Side-chain swaps in a minibinder against a LigA domain protein

The target was the extradiol ring-cleavage dioxygenase LigAB LigA subunit domain-containing protein from bacteria.

Target sequence: MSNIFHDFDRPDSNPSMKEKEYSRILTAAVISEKFRKLLLSDPEMAVRMGFGGEAFHLDHADTHRLASIRATSLADFARQMNNTGAMVGIPCTAAD

Starting binder sequence: SLKRELRRQGRMAKKAEKIAAKSLEALQAFLILVNHLYHATKKEIAAVGPGGIENMLLRINLRRLKRMIKRTEKYIAEAKAAAQ

Modelled complex:
Amino acid sequence: MSNIFHDFDRPDSNPSMKEKEYSRILTAAVISEKFRKLLLSDPEMAVRMGFGGEAFHLDHADTHRLASIRATSLADFARQMNNTGAMVGIPCTAAD
Amino acid sequence: SLKRELRRQGRMAKKAEKIAAKSLEALQAFLILVNHLYHATKKEIAAVGPGGIENMLLRINLRRLKRMIKRTEKYIAEAKAAAQ
Repeated sequence: MSNIFHDFDRPDSNPSMKEKEYSRILTAAVISEKFRKLLLSDPEMAVRMGFGGEAFHLDHADTHRLASIRATSLADFARQMNNTGAMVGIPCTAAD
Repeated sequence: SLKRELRRQGRMAKKAEKIAAKSLEALQAFLILVNHLYHATKKEIAAVGPGGIENMLLRINLRRLKRMIKRTEKYIAEAKAAAQ
């Protein structure tokens, strides 16, 4: 049974949808150098343009948070995504 | 369905792994991605509880992701050694 009637006293508890979108963004950046360069230079445009014919579905607040990231490498971008609350609470052992 | 979603995730992660192996920066970003997927899978296991097919499928995915993490860490170490 779908849980669309799940207890909504946790309306901000849908981090899995946001986490899935961020995973799709990072996946695209790993796969495509062109998308990666756009993401590092203009993250808002990268999100709006999408990848592989599929759009990314982030709200305006999350898009604005990504747009504030200043990174020179994808690994740095991903760290800042994790640190600025875009991907909260997930330990990262990679580039660090 | 859960089974279909896990298969799709696995295909995309494997594709990303192959491409990421081409550069240290891509490997480092990929490691962040698979660590994220690993922890998301742990959360799902806790949510569905013990027993049943969903738990089994999620645990299979967790082992796959753990192997990818270890392999990616090895590739990163090798790439750093080759750059010296």

All structures and outcomes here were computed, and none was confirmed by experiment.

Round 1. Arg8His replaced an arginine in the binder's first helix that lay near the like-charged target Arg24. The predicted outcome was no real change in binding. His8 made no lasting target contact, so the repulsion it removed had probably cost little.

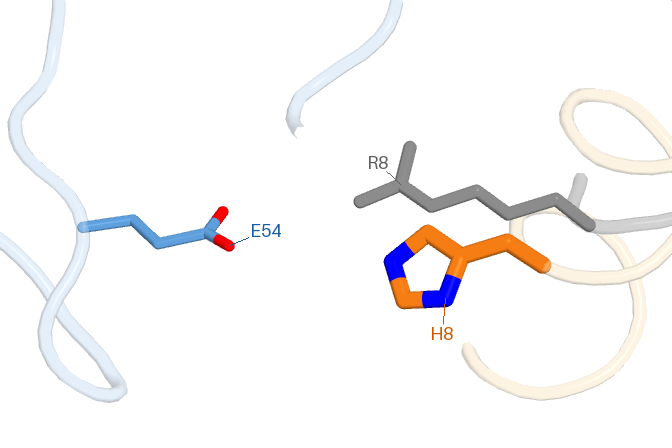
Arg8His near target Glu54, with the old side chain gray, the new one orange and target residues blue. In every panel, a dashed line is a polar contact in that particular model; the text counts only contacts that most of the models share.

Round 2. Gln28Phe changed a residue in the binder's second helix that only grazed target Ala75. When assessed, the binder was predicted to perform like the starting design. Phe28 merely brushed target Ala75 and Arg79, suggesting a position too peripheral to bury a ring.

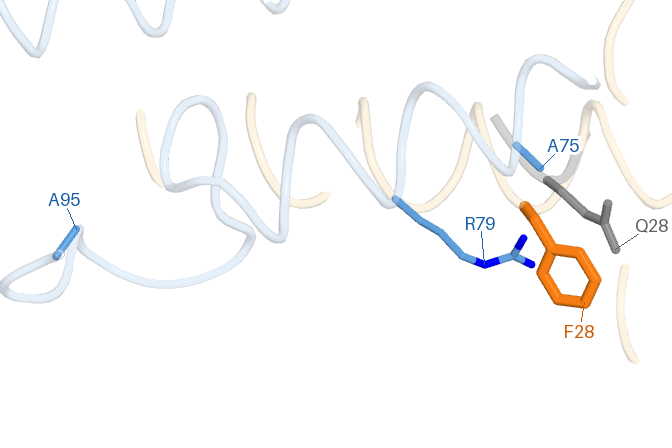
Gln28Phe with target Ala75, Arg79 and Ala95.

Round 3. His39Tyr altered a second-helix residue resting on target Ile90. Carrying it, the binder was expected to attach about as firmly as before. Tyr39 rested on target Pro91 instead, apparently an even trade between neighboring loop contacts.

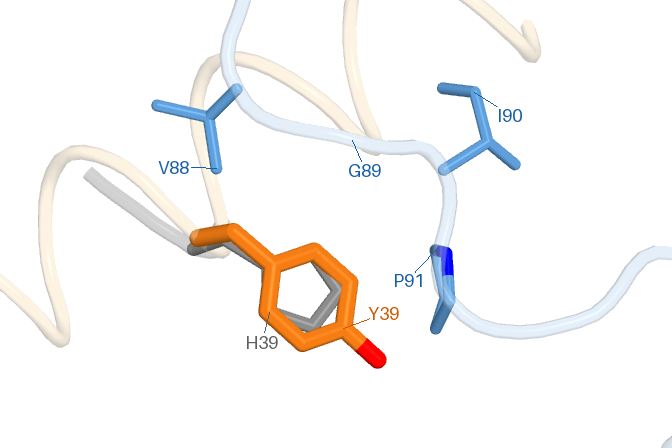
His39Tyr with target Val88, Gly89, Ile90 and Pro91.

Round 4. Ala29Leu enlarged a second-helix residue that sat against target Leu74. Following the swap, the modelled complex was less stable. Leu29 still met Leu74, but the binder shifted, probably because the space was too tight for leucine.

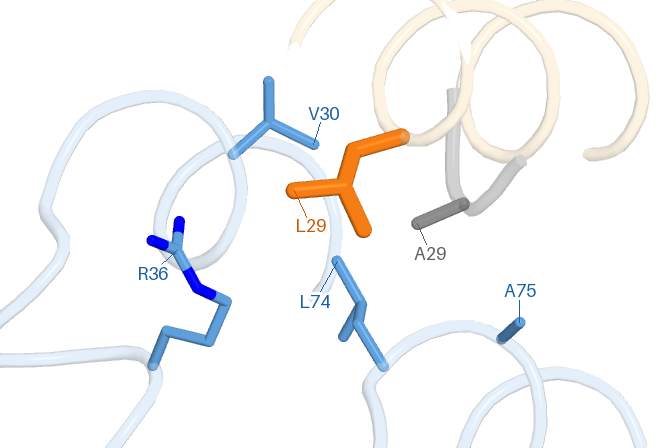
Ala29Leu with target Val30, Arg36, Leu74 and Ala75.

Round 5. Glu25Ala removed an acidic second-helix side chain that lay against target Ser73. Its predicted effect was to weaken binding. Ala25 kept no regular contact with the target, suggesting that this spot needed a polar group able to reach the serine.

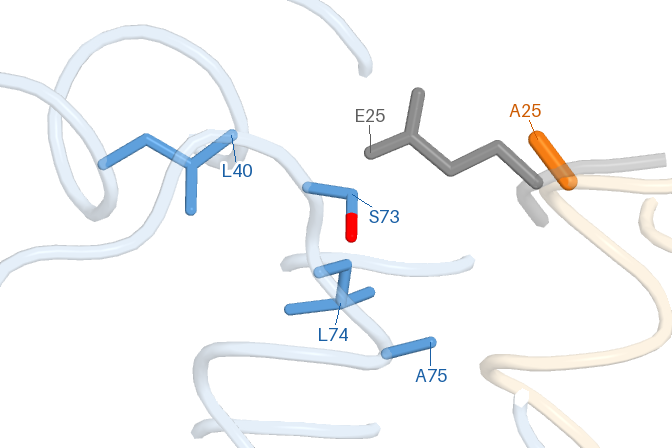
Glu25Ala with target Ser73, Leu74 and Ala75.

Round 6. His36Phe replaced a second-helix histidine that touched target Glu19, Met87 and Ile90 and hydrogen-bonded to target Ser23. The computed outcome was essentially unchanged binding. The binder moved, and Phe36 lay against Glu19 and Ser23, where its packing may have offset the lost contacts.

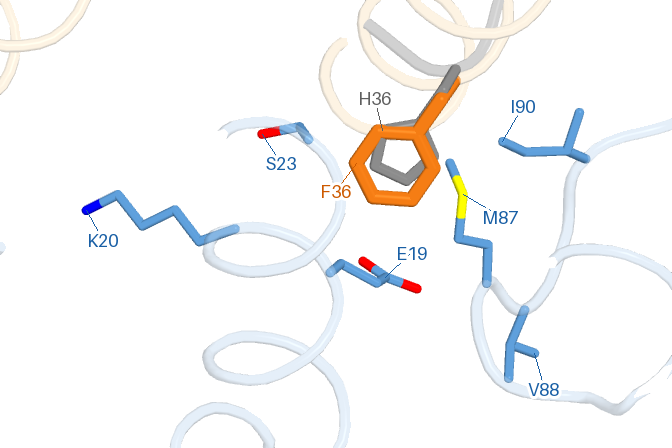
His36Phe with target Glu19, Ser23, Met87 and Ile90.

Round 7. Glu25Leu put a hydrophobic side chain in place of the binder glutamate beside target Ser73. On assessment, the binder was predicted to fall far short of the starting design. It could not be placed reliably on the target. One possible reason is that leucine offered no hydrogen-bonding group to a polar site.

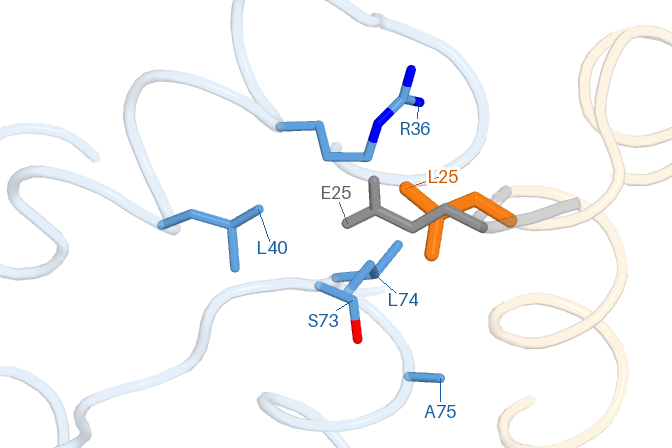
Glu25Leu with target Ser73, Leu74 and Ala75.

Round 8. Leu31Met changed a second-helix residue that had no persistent target contact. With methionine there, the binder was expected to hold on with similar firmness. Met31 also stayed out of the interface, which probably explains the indifference.

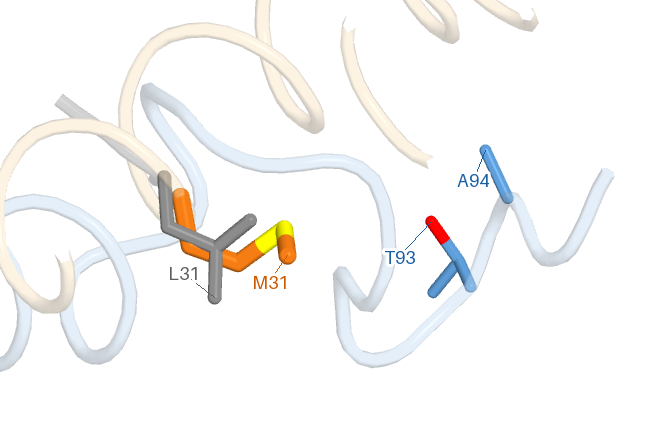
Leu31Met with target Thr93 and Ala94.

Round 9. Ile32Leu moved the branch point of a second-helix side chain resting on target Ala78. After this swap, the complex was predicted to be less stable. Leu32 still touched Ala78, and the contacts did not explain the loss.

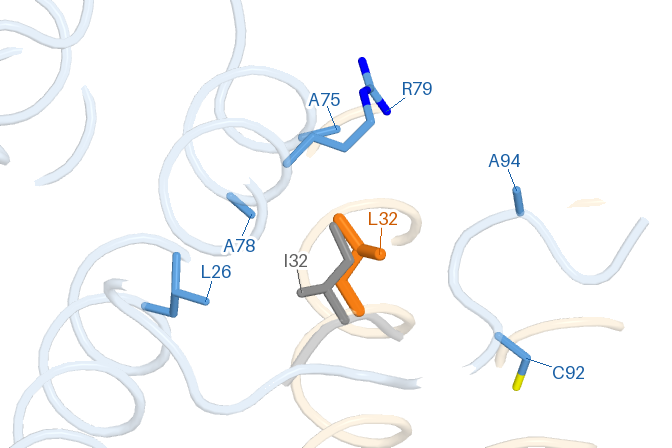
Ile32Leu with target Leu26, Ala75, Ala78 and Arg79.

Round 10. Leu33Ile reshaped a second-helix residue lying against target Ser23, Leu26 and Thr27. What it did to predicted binding was strengthen it, and this variant replaced the start as the best design so far. Ile33 itself kept only Leu26, but binder Ile19 reached target Val30, while binder Glu25 and His39 gained hydrogen bonds to target Ser73 and the target Gly89 backbone, respectively. The new shape may have let the surrounding interface settle better.

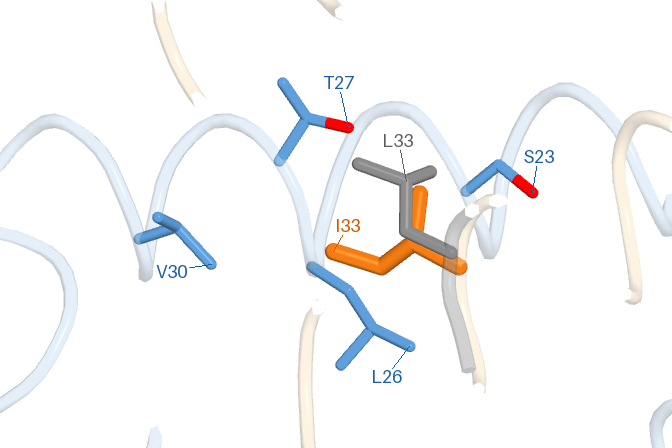
Leu33Ile with target Ser23, Leu26, Thr27 and Val30.

Round 11. Glu44Leu replaced a second-helix glutamate that leaned on target Lys20 and formed a salt bridge with it. The predicted outcome was a large loss of binding relative to the best design so far. No dependable bound arrangement emerged. Leucine cannot pair with lysine's charge, so the salt bridge was probably important.

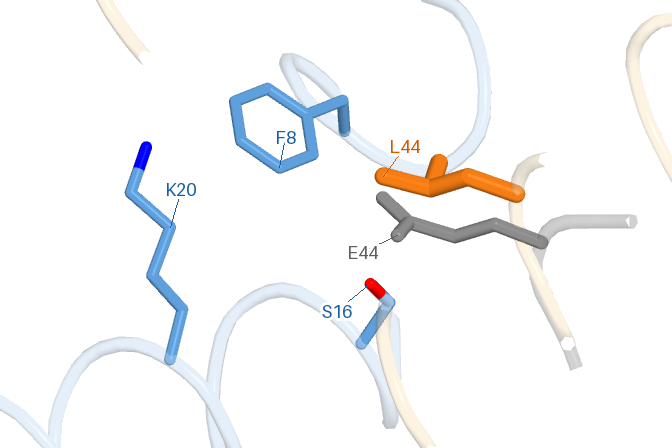
Glu44Leu with target Phe8, Ser16 and Lys20.

Round 12. Glu25Asp shortened the binder side chain that touched and hydrogen-bonded to target Ser73. Once assessed, the binder was predicted to far outperform the best design so far, and the swap was kept. Asp25 retained that bond and added others to the backbone of target Leu74 and Ala75. Backbone NH groups at the start of a helix often lack partners, and the shorter acid probably placed its carboxylate well to cap them.

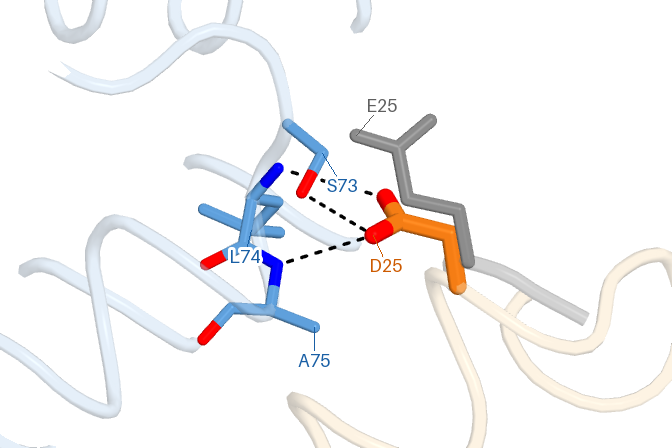
Glu25Asp with target Ser73, Leu74 and Ala75.

Round 13. Ala29Ile put a branched side chain where the binder's alanine met target Leu74. Carrying it, the binder was expected to attach much less firmly. Ile29 touched target Leu74, Ala75 and Ala78, but binder Asp25 lost its hydrogen bonds to the target. The added bulk seemingly displaced a polar anchor worth more than the extra packing.

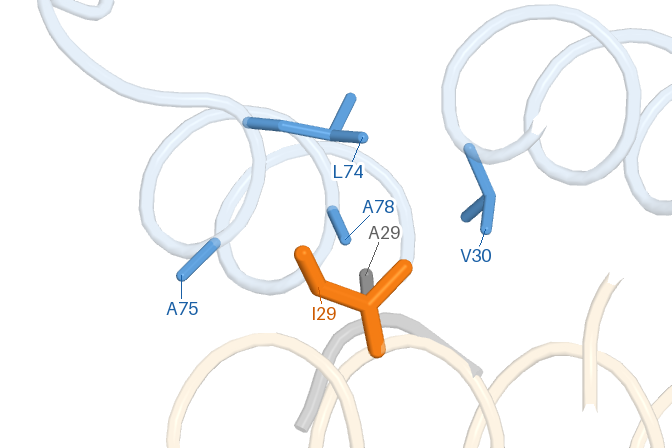
Ala29Ile with target Val30, Leu74, Ala75 and Ala78.

Round 14. Ala16Lys changed a first-helix alanine nestled against target Val30 and Ile31. Following the swap, the computed complex was far less stable. The binder's placement became uncertain, plausibly because a long, charged side chain did not fit this snug hydrophobic site.

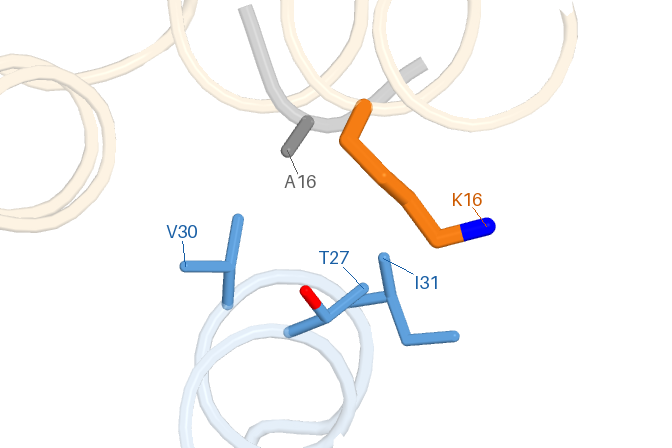
Ala16Lys with target Thr27, Val30 and Ile31.

Round 15. Arg8Lys exchanged a binder arginine that, in the best design so far, formed a salt bridge with target Glu54. The swap left predicted binding about as it was and was not kept. Lys8 made the same bridge, so either positive side chain appeared adequate.

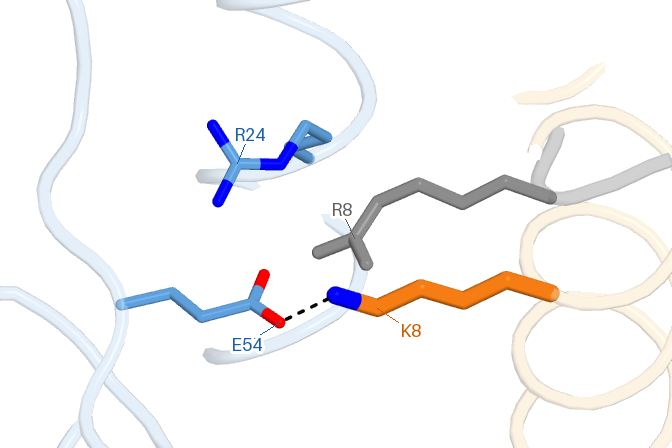
Arg8Lys with target Arg24 and Glu54.

Round 16. Ala16Ile placed a larger hydrophobic residue where the binder touched target Val30 and Ile31. The modelled outcome was a large drop in binding. Ile16 met target Thr27 and Ile31 as the binder shifted. Binder Glu5 and Arg8 lost their salt bridges to target Lys20 and Glu54, and binder Lys15 left Ile31, suggesting that the bulk pushed the first helix out of place.

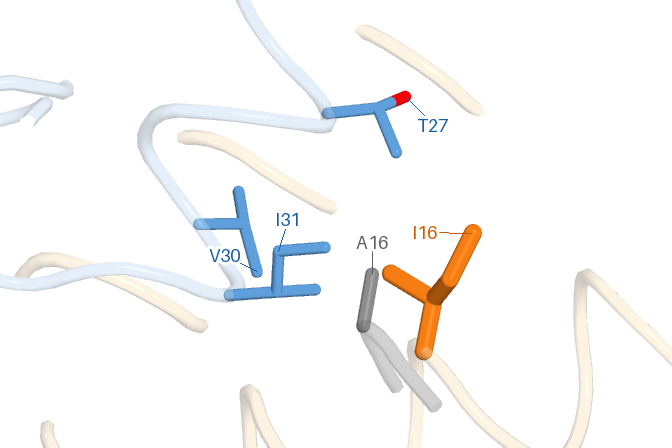
Ala16Ile with target Thr27, Val30 and Ile31.

Round 17. Ala16Val added two methyl groups to the same binder alanine beside target Val30 and Ile31. When assessed, the binder was predicted to underperform the best design so far. Val16 kept both contacts, but the binder moved, separating its Arg8 from target Glu54 and its Lys15 from target Ile31. Even valine seemed too large.

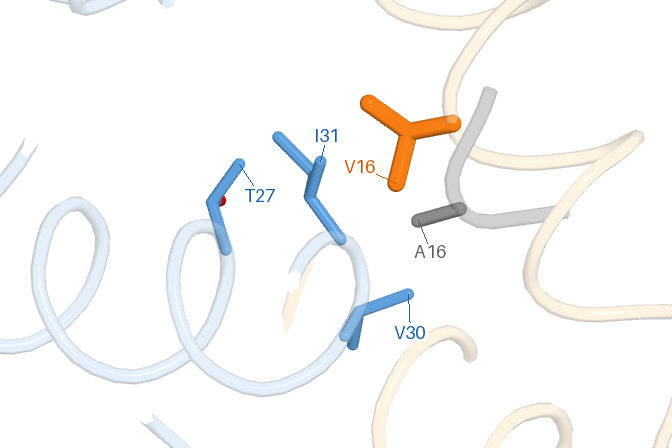
Ala16Val with target Thr27, Val30 and Ile31.

Round 18. His36Leu replaced a binder histidine that by then touched only target Met87. Carrying leucine, the binder was expected to attach more firmly, and the swap was kept. Leu36 contacted target Glu19, Tyr22, Ser23 and Met87, while binder Ile33 reached target Thr27 and binder Glu44 reached target Ser16. Leucine may have fitted this site better than a flat ring, although phenylalanine had been tried only in the starting design.

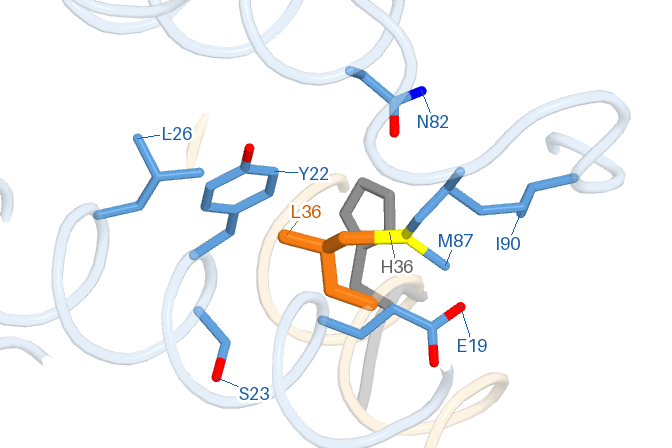
His36Leu with target Glu19, Tyr22, Ser23 and Met87.

The best design overall carried Glu25Asp + Leu33Ile + His36Leu. It was predicted to bind far better than the start, and its interface was modelled with confidence.

Final binder sequence: SLKRELRRQGRMAKKAEKIAAKSLDALQAFLIIVNLLYHATKKEIAAVGPGGIENMLLRINLRRLKRMIKRTEKYIAEAKAAAQ

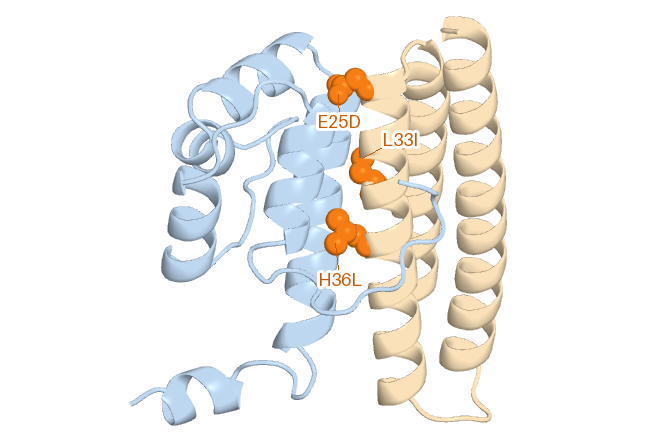
The whole final complex, with the target pale blue, the binder pale orange and the side chains changed by Glu25Asp + Leu33Ile + His36Leu as orange spheres.

Against this target, the predictions favored a binder whose second helix had polar anchors on either side of a hydrophobic stretch. On one side, Asp25 hydrogen-bonded to target Ser73 and the backbone of Leu74 and Ala75. On the other, binder Glu44 paired with target Lys20, alongside a bridge from binder Lys43, never varied, to target Glu19. Between them, shape mattered: the preferred binder residues were Ile32 against target Ala78 and Arg79, Ile33 against target Leu26 and Thr27, and Leu36 near target Tyr22 and Met87.

The predictions also favored alanine at binder positions 16 and 29, where the helices passed close to target Val30 and Leu74. Binder positions 8, 28, 31 and 39 tolerated the swaps tried without benefit. The changes to avoid were enlarging either alanine, putting leucine at position 32, and trading the acid at position 25 or 44 for a nonpolar side chain.